Refining a nanobody against a Faecalibacterium DUF3224 protein

A glutamate stood out from a strand of the target, its negative charge met by arginines and a tyrosine of the starting nanobody. The target was a DUF3224 domain-containing protein from Faecalibacterium, possibly just one domain of it. No affinities were measured: the structures and binding outcomes here were all predictions.

The target sequence: MTEHRYQIQVSTQLGMRRGTLTWTEQGSALQGTLHFLHRANPFSGQVCSAGRRAFSGQIQTLVSRIPYQADCVLAGSGLTGTFHTASGDYSIVGEAFGPESTLSEETT

The starting nanobody: QVQLVESGGGLVQAEGSLRLSCLVSGDIPGNYLMGWYRQAPGKQREFVARIWSTGETNYADSVRGRFTISKDNSKKTLYLQMGSLQPEDTAVYYCRLLSNGDYWGQGTQVTVSS

Numbering ran sequentially along each chain, without an antibody scheme. That glutamate was target Glu95, and its nanobody partners were Tyr37 in the framework, Arg50 in CDR2 and Arg96 in CDR3. Elsewhere, nanobody Asn31 hydrogen-bonded to target Gln9 and Ser91, while nanobody Trp52 lay across neighbouring strands. Each step made replacements in the nanobody and was compared with the best design up to then, the parent.

We begin with Gly30→Pro in CDR1, which left predicted affinity about the same. Both residues only grazed target Met16. Proline restricts a backbone that glycine leaves flexible, but that apparently mattered little at this edge of the interface, and the parent stayed.

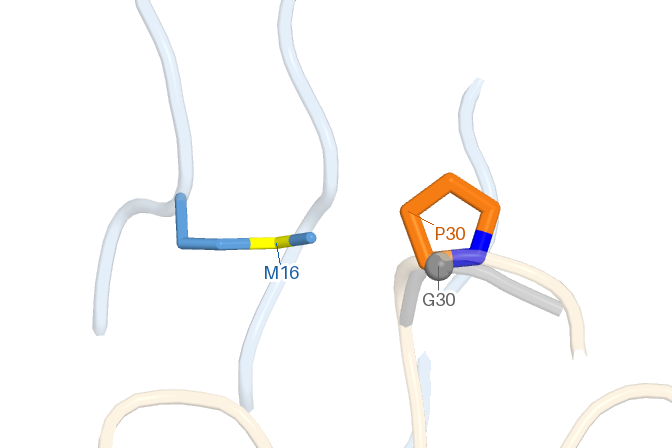
Gly30→Pro beside target Met16, with the old side chain in gray, the new one in orange and target residues in blue. Throughout, dashed lines are the polar contacts of just the one model drawn; the text follows the consensus of the predictions, so the two can differ.

Next came Asn58→Gln in CDR2, and the variant was predicted to bind more tightly. Asparagine had only brushed target Gln7, whereas glutamine hydrogen-bonded to it. The same amide, carried one methylene farther out, presumably now had the reach. Although nanobody Leu33 lost its packing against target Gly94, and nanobody Arg96 its hydrogen bond to target Ser77, this became the parent.

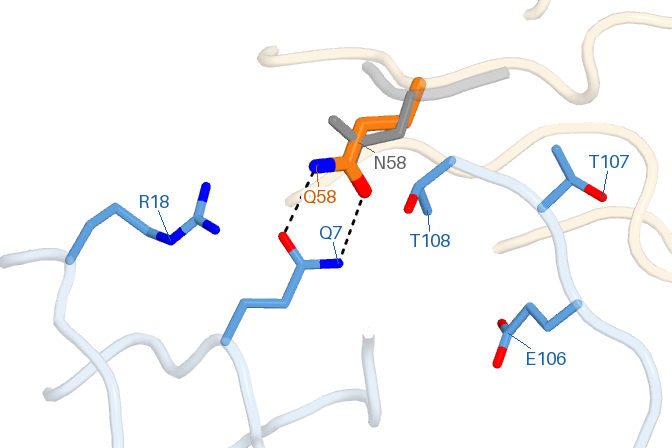
Asn58→Gln, with target residues including Gln7 and Arg18.

One position along, Tyr59→Thr made no real difference to predicted binding. Neither the aromatic ring nor the small hydroxyl side chain kept up any contact with the target, so there was probably little to gain or lose. Tyrosine was retained.

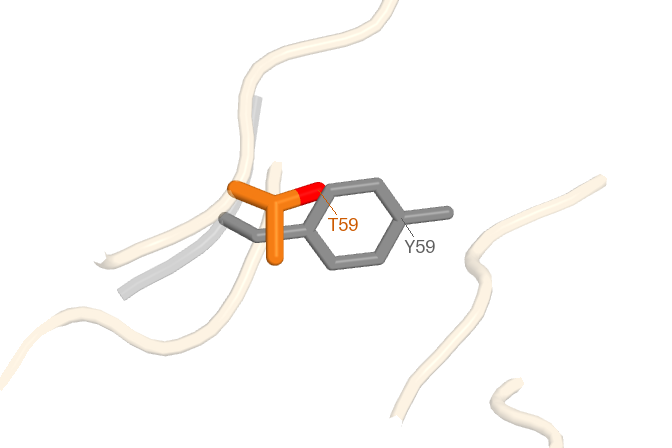
Tyr59→Thr, with no target residue near enough to be drawn.

Gln58→Tyr was predicted to weaken binding. The hydrogen bond to target Gln7 disappeared, and tyrosine found no lasting partner. The contacts of nanobody Leu33 with Gly94 and Arg96 with Ser77 returned, evidently without making up the loss. Taken with the asparagine result, this suggested that the position needed a polar group at the right distance, which a rigid ring could not supply. Glutamine stayed.

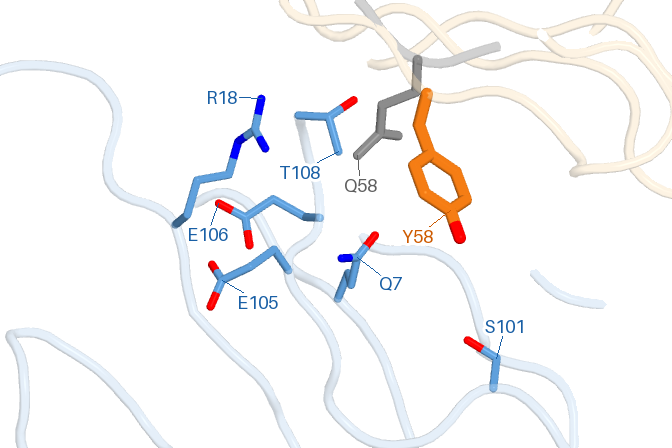
Gln58→Tyr, with target residues including Gln7 and Arg18.

With Leu33→Tyr in CDR1, predicted affinity held roughly steady. Leucine had been in faint contact with target Gly94 and Glu95. Tyrosine rested against Val93 and Glu95 and hydrogen-bonded to the glutamate, while nanobody Leu98 also gained contact with Val93. The richer contacts did not account for the flat result, and the replacement was not kept.

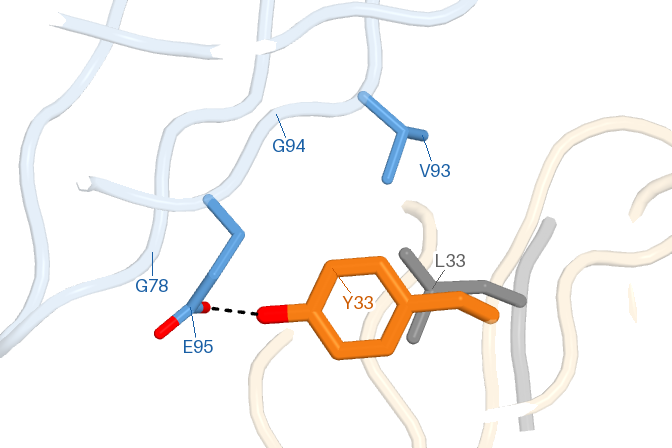
Leu33→Tyr, with target Gly78, Val93, Gly94 and Glu95.

The CDR2 pair Ser53→Pro/Tyr59→Asn was predicted to bind far more weakly. Serine had hydrogen-bonded to target Gln9; proline, having no hydroxyl, leaned on Met16 and Val93 instead. Nanobody Asn31 also lost its hydrogen bonds to Gln9 and the Ser91 backbone, though the backbone of nanobody Thr54 picked up Gln9. Position 59 still made no sustained contact. Disruption of the polar network by proline was therefore the likelier cause, but neither replacement was tested alone, and both were dropped.

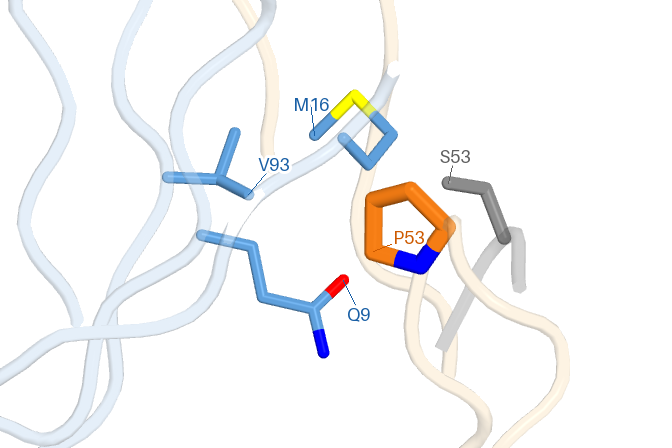
Ser53→Pro, with target Gln9, Met16 and Val93.

Leu33→Trp/Arg96→Tyr made the nanobody much less likely to bind, by the model. In the parent, Leu33 sat lightly by target Gly94 and Glu95, and Arg96 formed a salt bridge with Glu95. The variant could not be placed on the target with confidence, so its contacts could not be read. Adding bulky rings while removing a positive charge may have been too much for this patch. The parent remained.

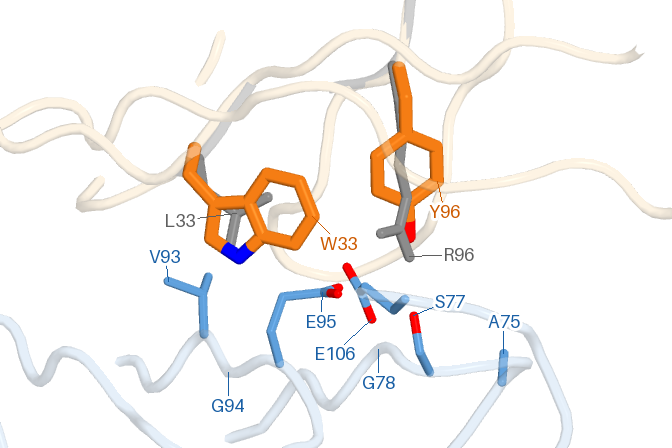
Leu33→Trp/Arg96→Tyr laid onto the parent's pose, with target residues including Ser77, Gly94 and Glu95.

In CDR3, Leu98→Ala decreased predicted affinity. Leucine had rested on target Thr80, while alanine merely skimmed Val93. A lone methyl group probably covered too little of the strand surface, even with nanobody Leu33 settling back against Gly94. Leucine was kept.

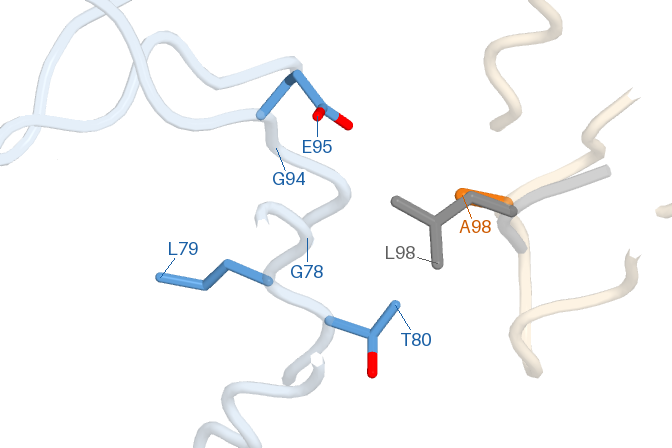
Leu98→Ala, with target residues including Gly78, Leu79 and Thr80.

Leu33→Gln/Arg96→Gln was expected to hurt binding severely. Neutral amides replaced both the leucine near target Gly94 and the arginine paired with Glu95, and the model found no reliable way to seat the nanobody. This step could not separate the loss of a hydrophobic side chain from the loss of a charge. Neither replacement went forward.

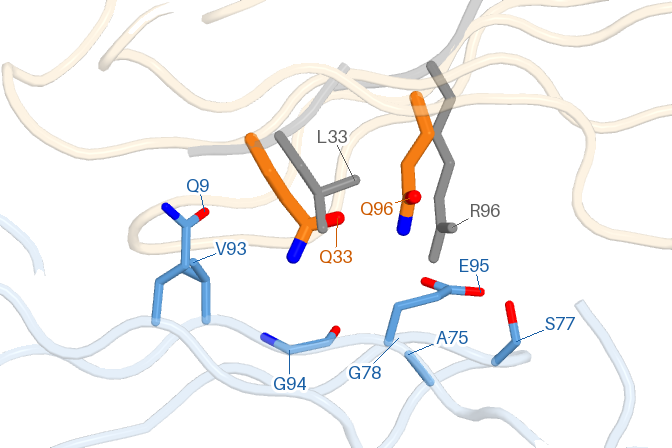
Leu33→Gln/Arg96→Gln, with target residues including Ser77, Val93, Gly94 and Glu95.

Leu98→Ile was predicted to strengthen binding. Leucine's firm contact with target Thr80 gave way to light contacts spread over Gly78 to Thr80 and Val93 to Glu95. Nanobody Leu33 now pressed against Val93 and Gly94, and nanobody Arg96 hydrogen-bonded to the backbone of target Ala75. Isoleucine has leucine's size but branches nearer the backbone, a shape that may have let its neighbours settle better. It joined Gln58 in the new parent.

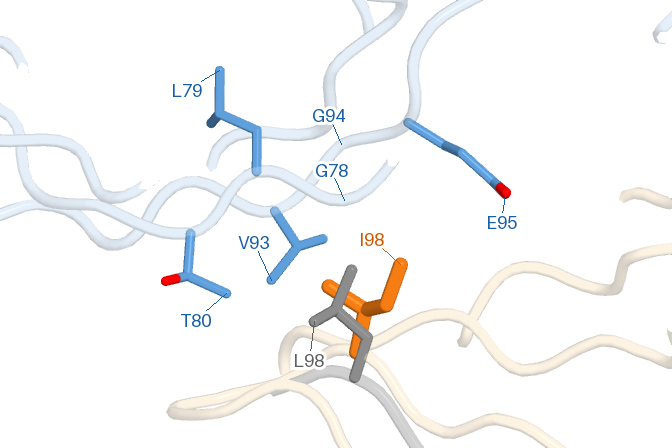
Leu98→Ile, with target Gly78, Leu79, Thr80, Val93, Gly94 and Glu95.

With Gly30→Ser/Asp102→Val, predicted affinity increased. Serine, like glycine, scarcely reached target Met16. In CDR3, aspartate had hovered by target Ala75 and Gly78, whereas valine sat against Ala75, and the hydrogen bond from nanobody Arg96 to that alanine's backbone was lost. A small hydrophobic group plausibly suited alanine's methyl better than a carboxylate did. The contacts thus pointed to valine, but no variant isolated it, and the two were carried forward together.

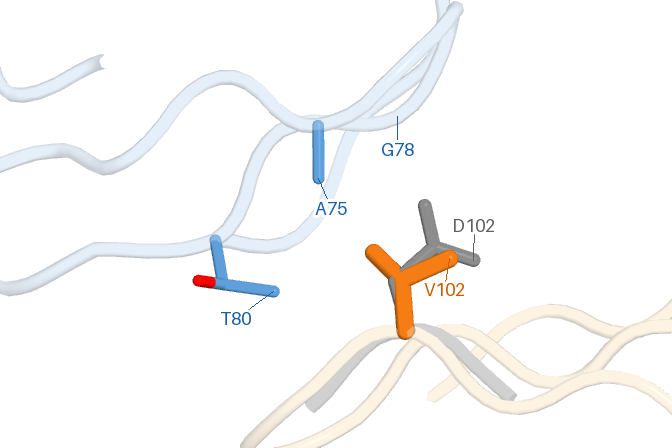
Asp102→Val, with target Ala75, Gly78 and Thr80.

Arg96→Gln, now on its own, left predicted binding essentially unchanged. Arginine's salt bridge to target Glu95 and hydrogen bond to Ser77 dwindled to faint contacts. Meanwhile, nanobody Tyr37 hydrogen-bonded to Ser77, and both it and Ile98 closed against Glu95, perhaps compensating. This cast suspicion on Gln33, or on the combination, in the earlier double replacement, although the parent had changed since then. Arginine stayed.

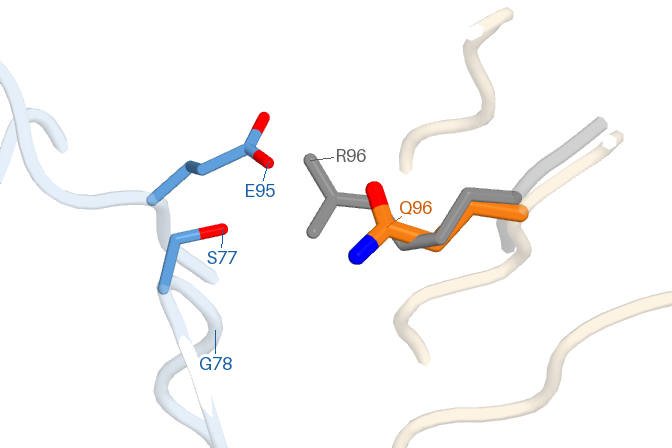
Arg96→Gln, with target Ser77, Gly78 and Glu95.

For Trp52→Ile in CDR2, predicted affinity fell sharply. The broad indole ring had covered target Gln7, Ile8, Gln9 and Arg18, and isoleucine held on to Arg18 alone. Nanobody Val102 also came away from Ala75, and gains elsewhere, including a backbone hydrogen bond from nanobody Tyr32 to Gln9, did not rescue it. Hydrophobicity seemed insufficient without a wide, flat surface to span the strands. Tryptophan was retained.

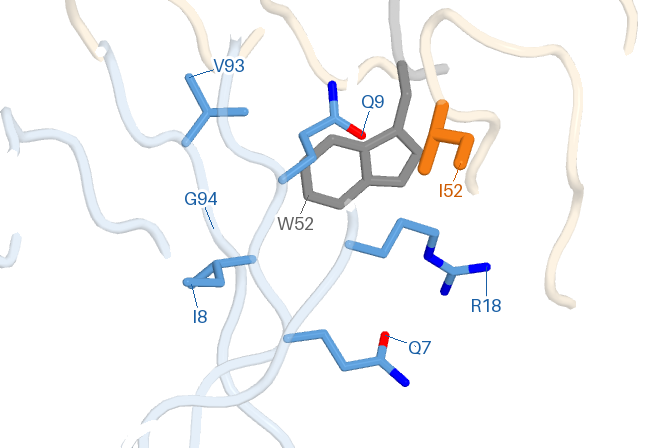
Trp52→Ile, with target residues including Gln7, Ile8, Gln9 and Arg18.

Leu33→Thr was expected neither to help nor to hurt. Contact moved from target Gly94 to Glu95, while nanobody Trp52 gained Val93 and Ile98 gained Glu95. The neighbours apparently adjusted around the smaller side chain, and the parent stood.

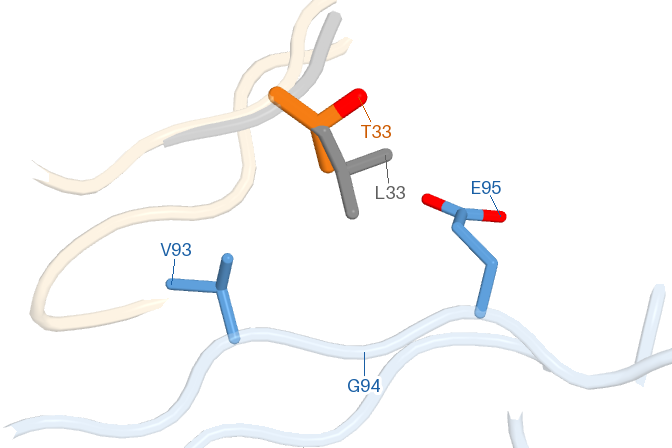
Leu33→Thr, with target Val93, Gly94 and Glu95.

After Arg96→Met, the nanobody was about as likely to bind as its parent, by the model. Methionine kept much of arginine's length but lost its bonds to target Ser77 and Glu95, only brushing the glutamate, against which nanobody Ile98 now rested. As with glutamine, the charge looked dispensable in this parent, perhaps because nanobody Arg50 could still pair with Glu95. Methionine was not adopted.

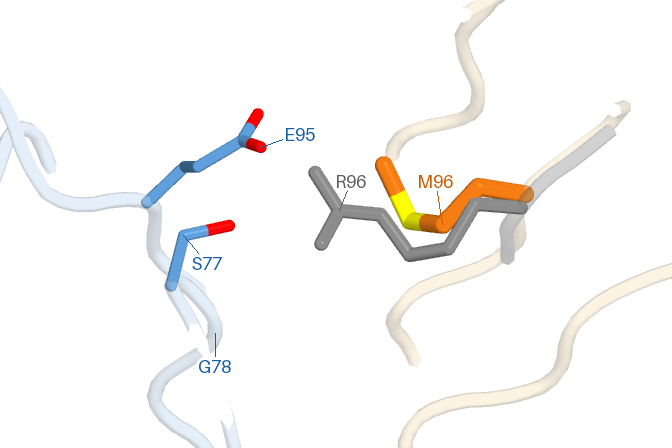
Arg96→Met, with target Ser77, Gly78 and Glu95.

Leu33→Trp/Glu56→Tyr was predicted to weaken binding greatly. Where leucine had met target Gly94, tryptophan covered Val93 to Glu95 and hydrogen-bonded to the Gly94 backbone. In CDR2, however, the salt bridge from Glu56 to target Arg18 became a simple packing contact, and nanobody Trp52 lost its hold on that arginine. The missing charge pair could have been responsible, but Trp33 had now appeared in two poor variants, so the blame remained unassigned. Both replacements were set aside.

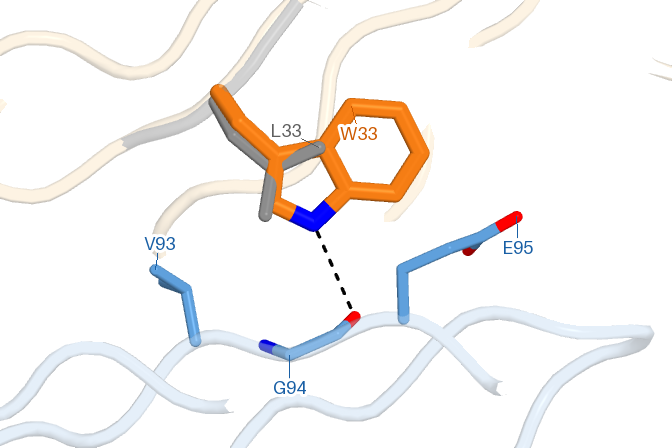
Leu33→Trp, with target Val93, Gly94 and Glu95.

Ser30→Lys/Arg96→Met produced no clear change in predicted affinity. Lysine, like serine, only skirted target Met16, and methionine again gave up the bonds to Ser77 and Glu95. The nanobody shifted on the target, with its Tyr37 hydrogen-bonding to Ser77, Ile98 meeting Glu95 and Val102 meeting Gly78. These contacts may have offset the losses, and the parent stayed.

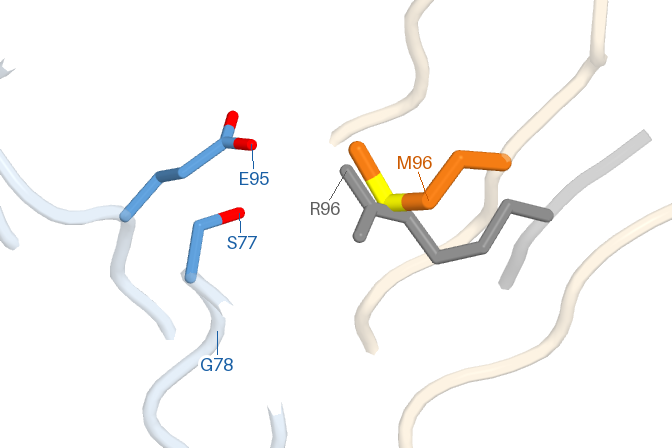
Arg96→Met, with target Ser77, Gly78 and Glu95.

Gly101→Arg in CDR3 left predicted binding much as it was. Despite its length and charge, arginine came no more than lightly into contact with target Thr80, just as glycine had, and nanobody Leu33 lost its packing against Gly94. The side chain seemed to have no partner there, and it was not kept.

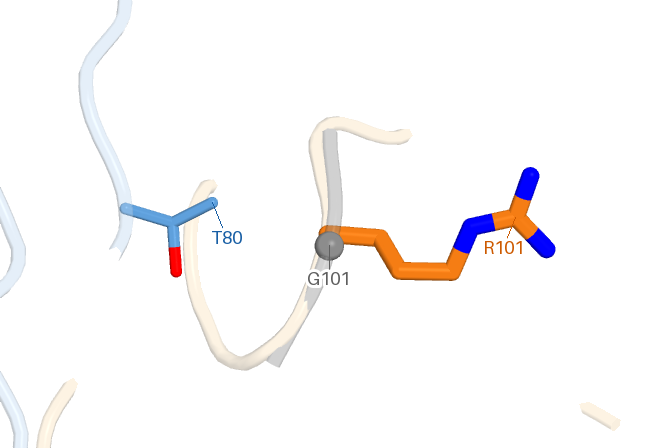
Gly101→Arg beside target Thr80.

The best design overall therefore carried Gly30→Ser/Asn58→Gln/Leu98→Ile/Asp102→Val. It was predicted to bind far more tightly than the starting nanobody, with a confidently modelled interface.

Its sequence: QVQLVESGGGLVQAEGSLRLSCLVSGDIPSNYLMGWYRQAPGKQREFVARIWSTGETQYADSVRGRFTISKDNSKKTLYLQMGSLQPEDTAVYYCRLISNGVYWGQGTQVTVSS

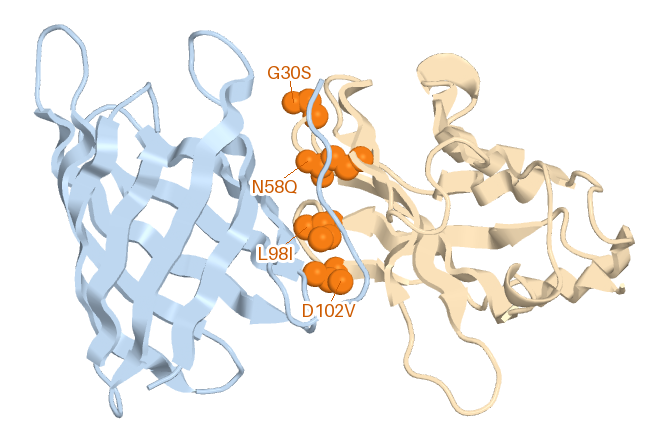
The final complex, with the target in pale blue, the nanobody in pale orange and the side chains that differ from the start as orange spheres.

So what did this target want? The predictions favored a broad aromatic ring at nanobody position 52, lying over target Gln7 to Gln9 and Arg18, and an amide at 58 long enough to reach Gln7. At 98 they favored a sizeable branched hydrophobe, best of all isoleucine, which ended up against target Val93. Valine at 102, against target Ala75, was supported only in company with Ser30. The best model also kept the hydrogen bonds from nanobody Asn31 and Ser53 to Gln9, the salt bridge from Glu56 to Arg18, and Tyr37 and Arg50 on Glu95, though none of these nanobody residues was replaced on its own.

Nanobody positions 30, 59 and 101 looked permissive, 33 accepted tyrosine or threonine, and 96 could do without its charge in the later parent. The predictions argued against isoleucine at 52, alanine at 98 and tyrosine at 58. With less certainty about the individual culprit, they also argued against proline at 53, tryptophan at 33, giving up the acid at 56, and replacing 33 and 96 together.